The target was a DUF2642 domain-containing protein from Paenibacillus: MRSFLKPSRMTLMERLALHVKKDIALEAKDFSSEPGVLQKVGLHFIKVEEQYFIPGSLQEIVLLGTPPKHTGSNVVVRSTYRGNITGKILRTGTDFVELLIPTTEEDERDWVLIPYINVISIEKS

The starting binder was this nanobody, numbered sequentially rather than by an antibody scheme: QLQLVESGGGLVQAGGSMRLSCAASRNIIYYRVGWHRQAPGKQRELVAKIGQEITKYADSVKGRFTISRDNTKNTVYLQMNSLKVEDTAVYYCAARLRSLSEEYWGQGTQVTVSS

Modelled complex:
Amino acid sequence: MRSFLKPSRMTLMERLALHVKKDIALEAKDFSSEPGVLQKVGLHFIKVEEQYFIPGSLQEIVLLGTPPKHTGSNVVVRSTYRGNITGKILRTGTDFVELLIPTTEEDERDWVLIPYINVISIEKS
Amino acid sequence: QLQLVESGGGLVQAGGSMRLSCAASRNIIYYRVGWHRQAPGKQRELVAKIGQEITKYADSVKGRFTISRDNTKNTVYLQMNSLKVEDTAVYYCAARLRSLSEEYWGQGTQVTVSS
Repeated sequence: MRSFLKPSRMTLMERLALHVKKDIALEAKDFSSEPGVLQKVGLHFIKVEEQYFIPGSLQEIVLLGTPPKHTGSNVVVRSTYRGNITGKILRTGTDFVELLIPTTEEDERDWVLIPYINVISIEKS
Repeated sequence: QLQLVESGGGLVQAGGSMRLSCAASRNIIYYRVGWHRQAPGKQRELVAKIGQEITKYADSVKGRFTISRDNTKNTVYLQMNSLKVEDTAVYYCAARLRSLSEEYWGQGTQVTVSS
């Protein structure tokens, strides 16, 4: 069964809309934002603080704050930008994957959205 | 970029107390922040680390040192009690936003514990 992917009909923009008024950080090639409040999600852009970004062009969008409990399978995501990423899958939307990426220290976790343009494969581990 | 400045170091007698401060140039509420130390001729070692919910200490300082943060002042503290001569070192503050991100480091502050 394919349930380990936790499929969703949600687009990246729809998923981000659920995080409006909360803090995020943005990662792209040669660019890392500081934490900032997600002010608005428009048709093609998001407003973070006073700047506008195109989410599909980013490598990762980091959701700051308290992540959900671990409910998904362990997966390996092969990325285009930093090789293999091991974590717990939360959902696969129409154009993004949502992960909890644990650390080796005390199960602190990075809560991230990765657009599919940056994903080569997802494997259950 | 994020800048970190340590302060509060100096000379202290064994058994004494000292508080180090790590002042950040901007909000660090989501950062993982750690204190490290390096004694002469030794490797740098983690002393204490504070994340959003998790605090960790090296075995050599448990019960004597306390890490804390004041996010309204963008500052992380290391309270050092019951100081020993072997605590003598340069103490460095380091911060990273994510587990795999680059760390930002301060310049260090000298702590010298005399017998």

Every structure and binding outcome here was computed, not measured.

## E102K

We begin in the binder's CDR3, where E102 had no lasting contact with the target. The predicted affinity with E102K about equalled that of the starting design, which remained the incumbent. The lysine found no steady partner either, which probably explains the tie.

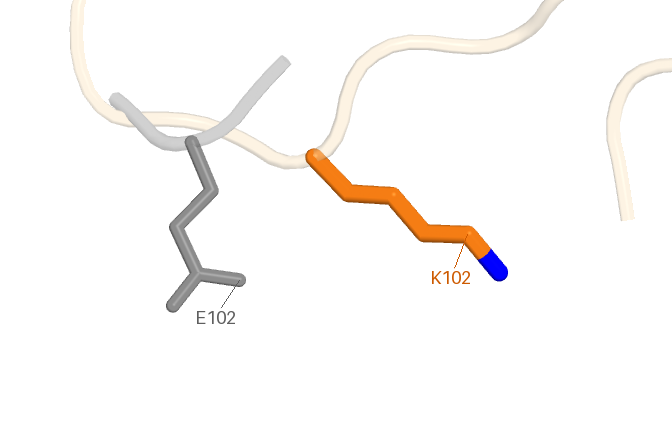
E102K is shown with the old side chain gray and the new one orange; target residues, blue in close-ups, are too distant to appear here. Dashes in these pictures mark polar contacts in a single prediction; the discussion ignores those that don't recur across predictions.

## I54S/R98A

In CDR2, I54 rested against target E106, D107 and E108. In CDR3, R98 formed salt bridges with target E60 and D110 and touched V62, but also lay near the target's positive R82. In predicted binding, the advantage went to the mutant, which became the incumbent.

S54 hydrogen-bonded to target E108 through both side chain and backbone, while A98 kept only the V62 contact. New hydrogen bonds and relief from repulsion may have outweighed the lost salt bridges, though neither replacement was tested alone.

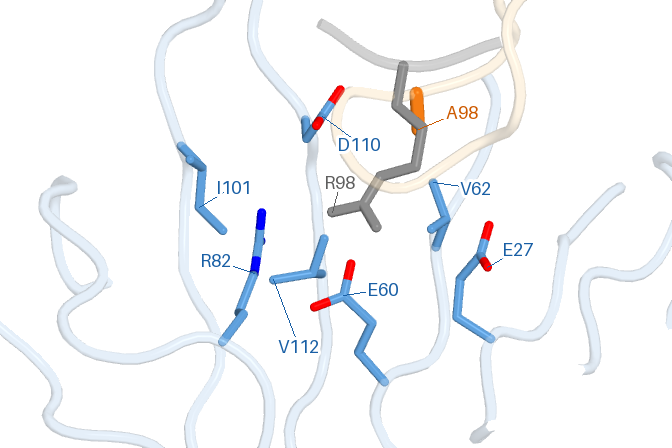
R98A is shown with target residues including E60, V62, R82 and D110.

## R32H

In CDR1, R32 made salt bridges to target E108 and D110 and a hydrogen bond to the R109 backbone. With histidine there, the model suggested a poorer binder than the incumbent. H32 touched target E105 and E108 but made none of those bonds, presumably because histidine is shorter and mostly uncharged.

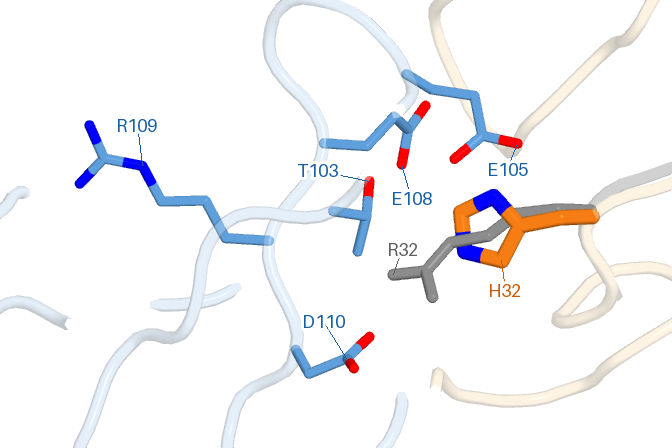
R32H is shown near target E105, E108, R109 and D110.

## Y30D/S101V

Y30 in CDR1 hydrogen-bonded to target D23 and lay against P35 and L64, while S101 in CDR3 hydrogen-bonded to target E27. Given both replacements, the model expected greatly diminished binding. It could not place this mutant reliably, so we have no new contacts to read. An aspartate might repel target D23, and valine lacks serine's hydroxyl, so either could have contributed.

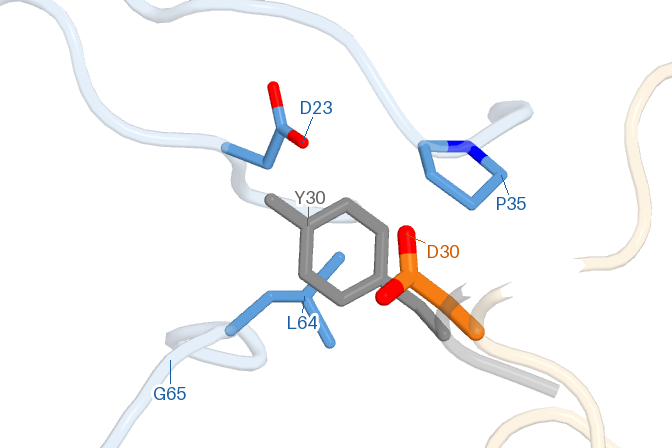
Y30D is shown with target D23, P35, L64 and G65.

## Y30T/E53K

This mutant again removed the ring beside target D23, P35 and L64. It also changed E53 in CDR2, which hydrogen-bonded to target T66 and, through the backbone, to E108. Its predicted affinity trailed the incumbent's by a wide margin. No trustworthy arrangement of the complex emerged. Losing the ring was a plausible cause, but the lysine's effect could not be separated.

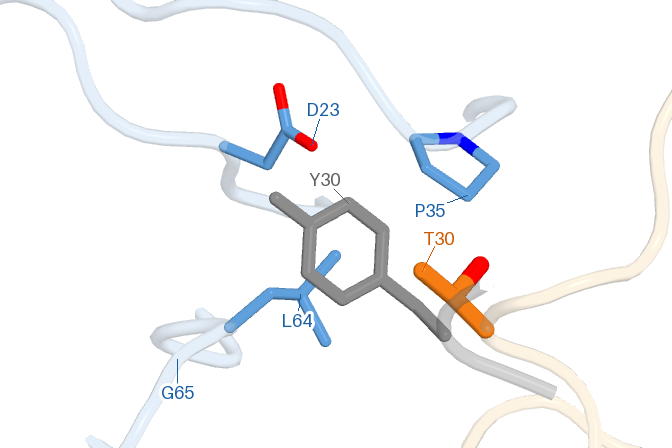
Y30T is shown beside target D23, P35, L64 and G65.

## R26P/Y31D

Here both positions were in CDR1: R26 formed a salt bridge with target E34, and Y31 leaned on target P35. The computed comparison strongly favored the incumbent, and the mutant's placement was uncertain. Proline removes a charge and constrains the backbone, while aspartate trades a ring for an acid near an acidic surface; either might have hurt.

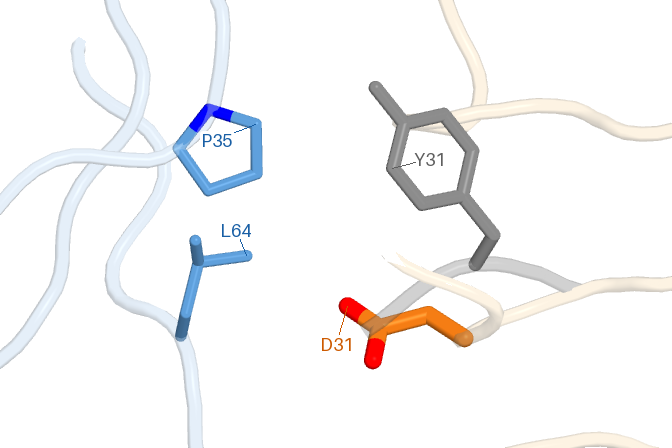
Y31D, with the mutant laid onto the earlier design's pose, is shown with target P35 and L64.

## L97V

Back in CDR3, L97 sat against target P35 and L64. Valine there was predicted to make a better binder, and L97V was carried forward. V97 touched the same residues, and binder K56 picked up a contact with target E105. The smaller side chain may have fitted more comfortably, but the contacts offered no clear explanation.

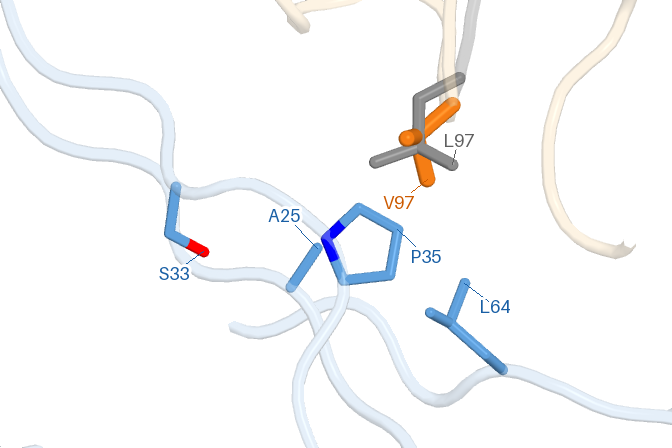
L97V is shown among target A25, S33, P35 and L64.

## K56H/S101Y

K56 in CDR2 now touched target E105, and S101 still hydrogen-bonded to target E27. With these two replaced, expected binding fell sharply.

H56 had no steady partner. Y101 spread across target A25, E27 and S32 and hydrogen-bonded to the backbones of L26 and S33, yet contacts elsewhere disappeared, including binder Y30's with target P35. The bulky ring may have displaced its neighbors, though the histidine could share the blame. Notice that more contacts at one position did not ensure a better interface.

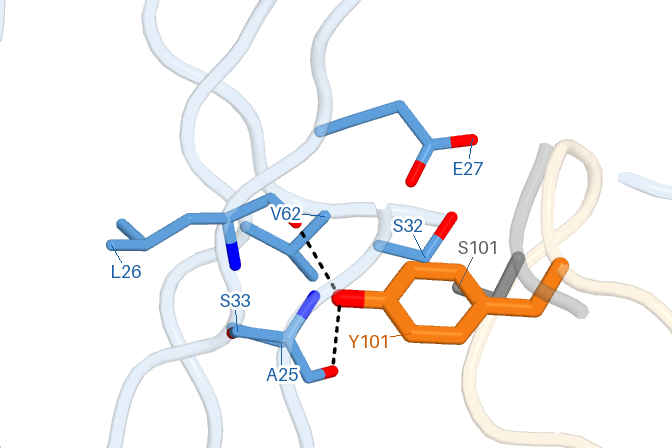
S101Y is shown with target A25, L26, E27, S32, S33 and V62.

## E53Q/E102K

By now, binder E53 and E102 made backbone hydrogen bonds with target E108 and S32, respectively. The predicted affinity with E53Q/E102K exceeded the incumbent's, and both replacements were kept.

Those backbone bonds survived, and new hydrogen bonds joined binder Y31 to target E34 and binder S101 to target E27, although a few other contacts lapsed. Shedding negative charge probably suited this acidic site. E102K had been neutral earlier, but in a different background, so we cannot credit E53Q alone.

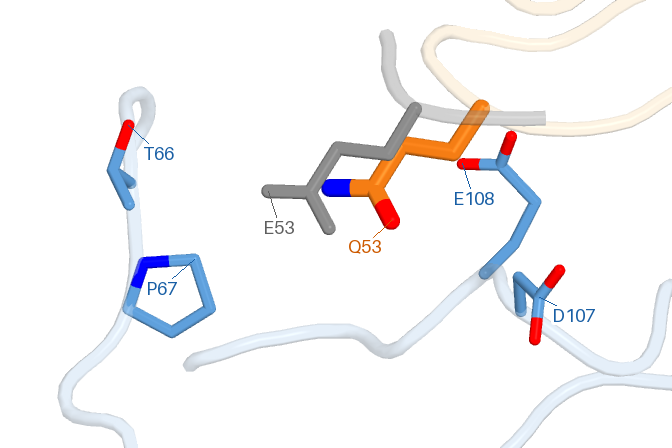
E53Q is shown near target T66, P67, D107 and E108.

## Y30I/G51R

Binder Y30 still engaged target D23, P35 and L64, while G51 in CDR2 only grazed target E108. Against this pair of replacements, the incumbent held a large predicted advantage. I30 touched target D23 and P35 but lost the hydrogen bond and the L64 contact. R51 lay against target E108, whose backbone hydrogen bond with binder Q52 disappeared. Either disturbance could have mattered.

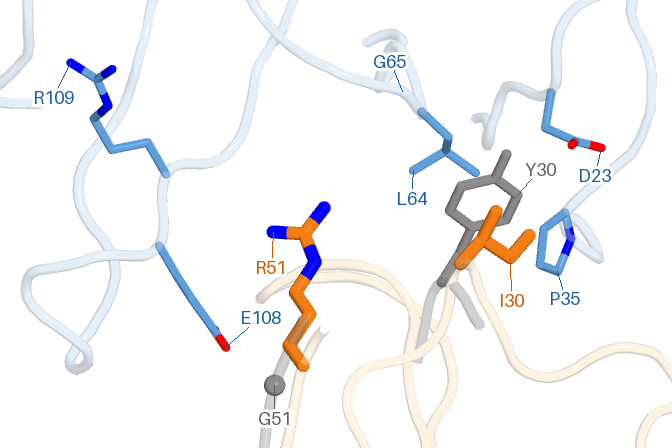
Y30I/G51R is shown with target residues including D23, P35, L64 and E108.

## Q53V/K56N

In CDR2, Q53 made its backbone hydrogen bond with target E108, and K56 merely brushed target T104. The mutant was modelled as roughly on par with the incumbent, which stayed. V53 kept that bond and rested on target D107 and E108, while N56 remained peripheral. A backbone bond needs no particular side chain, which may explain the tolerance.

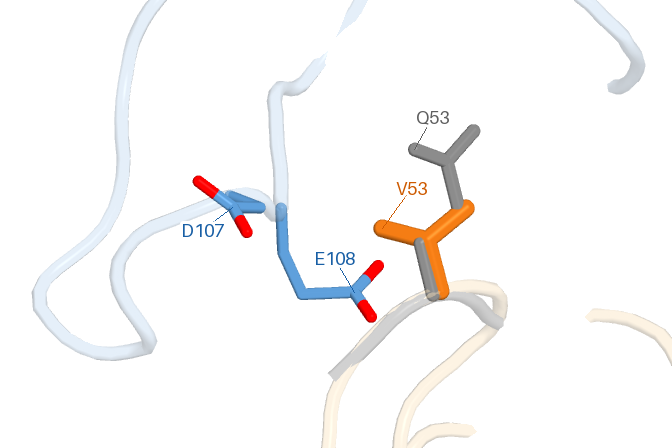
Q53V is shown beside target D107 and E108.

## R32Y/G51D

Binder R32 paired with target E108 and D110, and binder G51 lay at the edge of contact with E108. Given R32Y/G51D, the model expected much weaker binding. It settled on no reliable complex. Removing a positive charge and adding a negative one beside these acids was probably unfavorable, though their shares remained unknown.

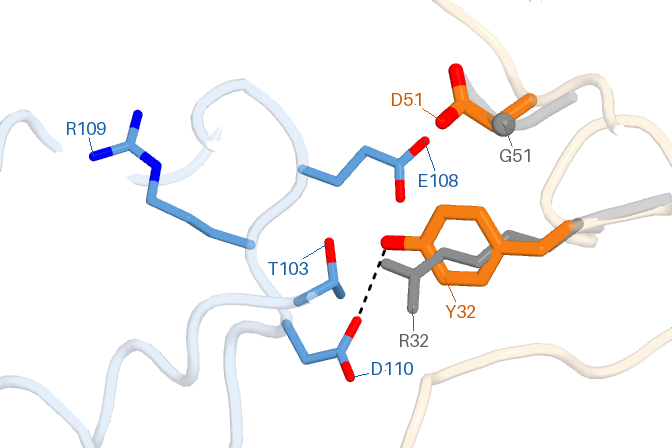
R32Y/G51D is shown with target T103, E108, R109 and D110.

## Y31V

Binder Y31 hydrogen-bonded to target E34 and rested on P35. With valine alone substituted, predicted affinity fell far behind the incumbent's. V31 scarcely reached P35, and neighboring binder Y30 lost both its hydrogen bond to target D23 and its P35 contact. The tyrosine apparently helped position its neighbor as well as making contacts of its own.

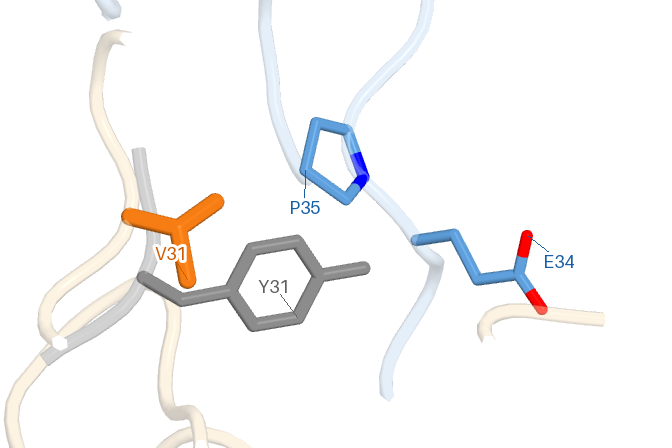
Y31V is shown with target E34 and P35.

## R26K/Y31V

This mutant changed binder R26, salt-bridged to target E34, together with Y31, which engaged target E34 and P35. Predicted binding again favored the incumbent heavily. K26 preserved the salt bridge, but V31 and Y30 showed the same losses as before. Since Y31V alone had caused a large drop, it probably accounted for this one.

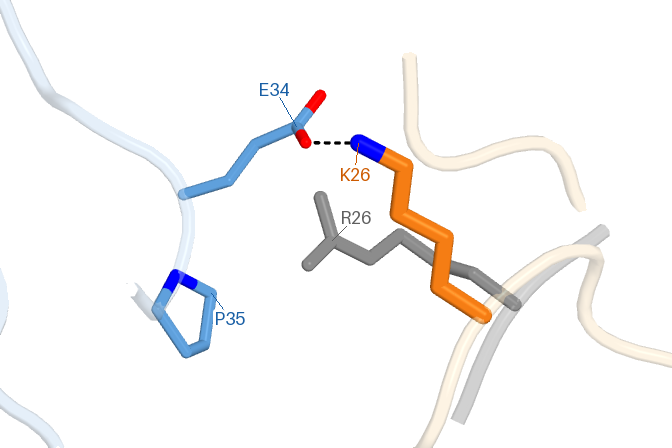
R26K is shown near target E34 and P35.

## Y30W

Now tryptophan replaced binder Y30, the partner of target D23, P35 and L64. The model suggested a binder about as good as the incumbent, so tyrosine stayed. W30 retained those contacts, including the D23 hydrogen bond, and also reached target G65. An aromatic hydrogen-bond donor therefore seemed to suit this position. That fitted the poor predictions with aspartate, threonine and isoleucine, although each had come with a second replacement.

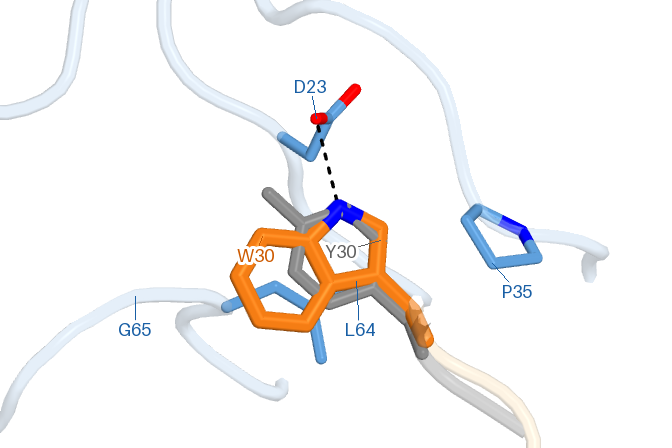
Y30W is shown among target D23, P35, L64 and G65.

## R32E/Y104W

Binder R32 bridged target E108 and D110, while Y104 in CDR3 lay against target E34. Given both replacements, expected binding was diminished. W104 kept the E34 contact, whereas E32 had no stable partner. Reversing the charge beside those acids was the likelier cause, though it was not isolated.

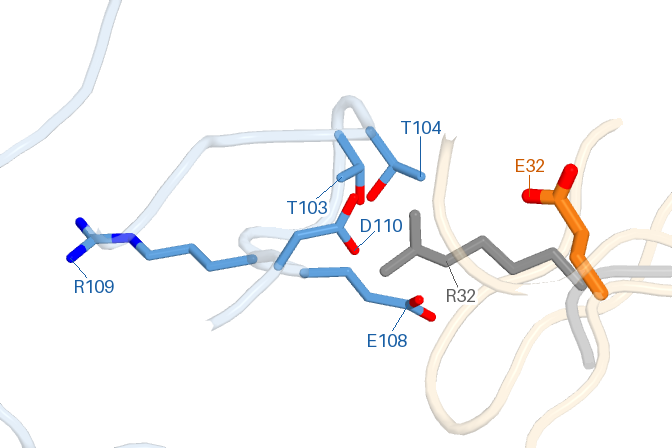
R32E is shown with target T103, T104, E108, R109 and D110.

## What the predictions favored

The highest-ranked design carried E53Q/I54S/L97V/R98A/E102K. Its interface was confidently modelled, and its predicted binding was far better than the start's.

Its sequence was: QLQLVESGGGLVQAGGSMRLSCAASRNIIYYRVGWHRQAPGKQRELVAKIGQQSTKYADSVKGRFTISRDNTKNTVYLQMNSLKVEDTAVYYCAARVASLSKEYWGQGTQVTVSS

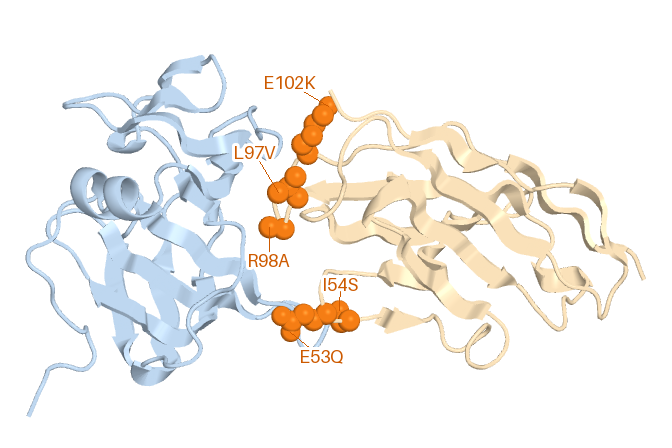
The final complex is shown with the target pale blue, the binder pale orange and the side chains that differ from the start as orange spheres.

So what did this target want? In the binder's CDR1, the predictions favored an aromatic hydrogen-bond donor at 30, facing target D23, P35 and L64; tyrosine at 31, facing target E34 and P35; and arginine at 32, pairing with target E108 and D110. Either arginine or lysine at 26 could bridge to target E34.

In CDR2, they favored hydrogen bonds to target E108 from the stretch between binder 52 and 54, with an uncharged residue at 53 and serine at 54. Nearby, binder K49 paired with target E105.

In CDR3, the preferred design used compact side chains: V97 against target P35, A98 against target V62, and S99 and S101 hydrogen-bonding to target D110 and E27. Between the serines, L100 rested on target E27, S32 and V62.

The predictions argued against losing the CDR1 rings or the charge at binder 32. On the weaker evidence of paired replacements, they also discouraged adding bulk at binder 51 or 101, or bringing more acids to this already acidic surface.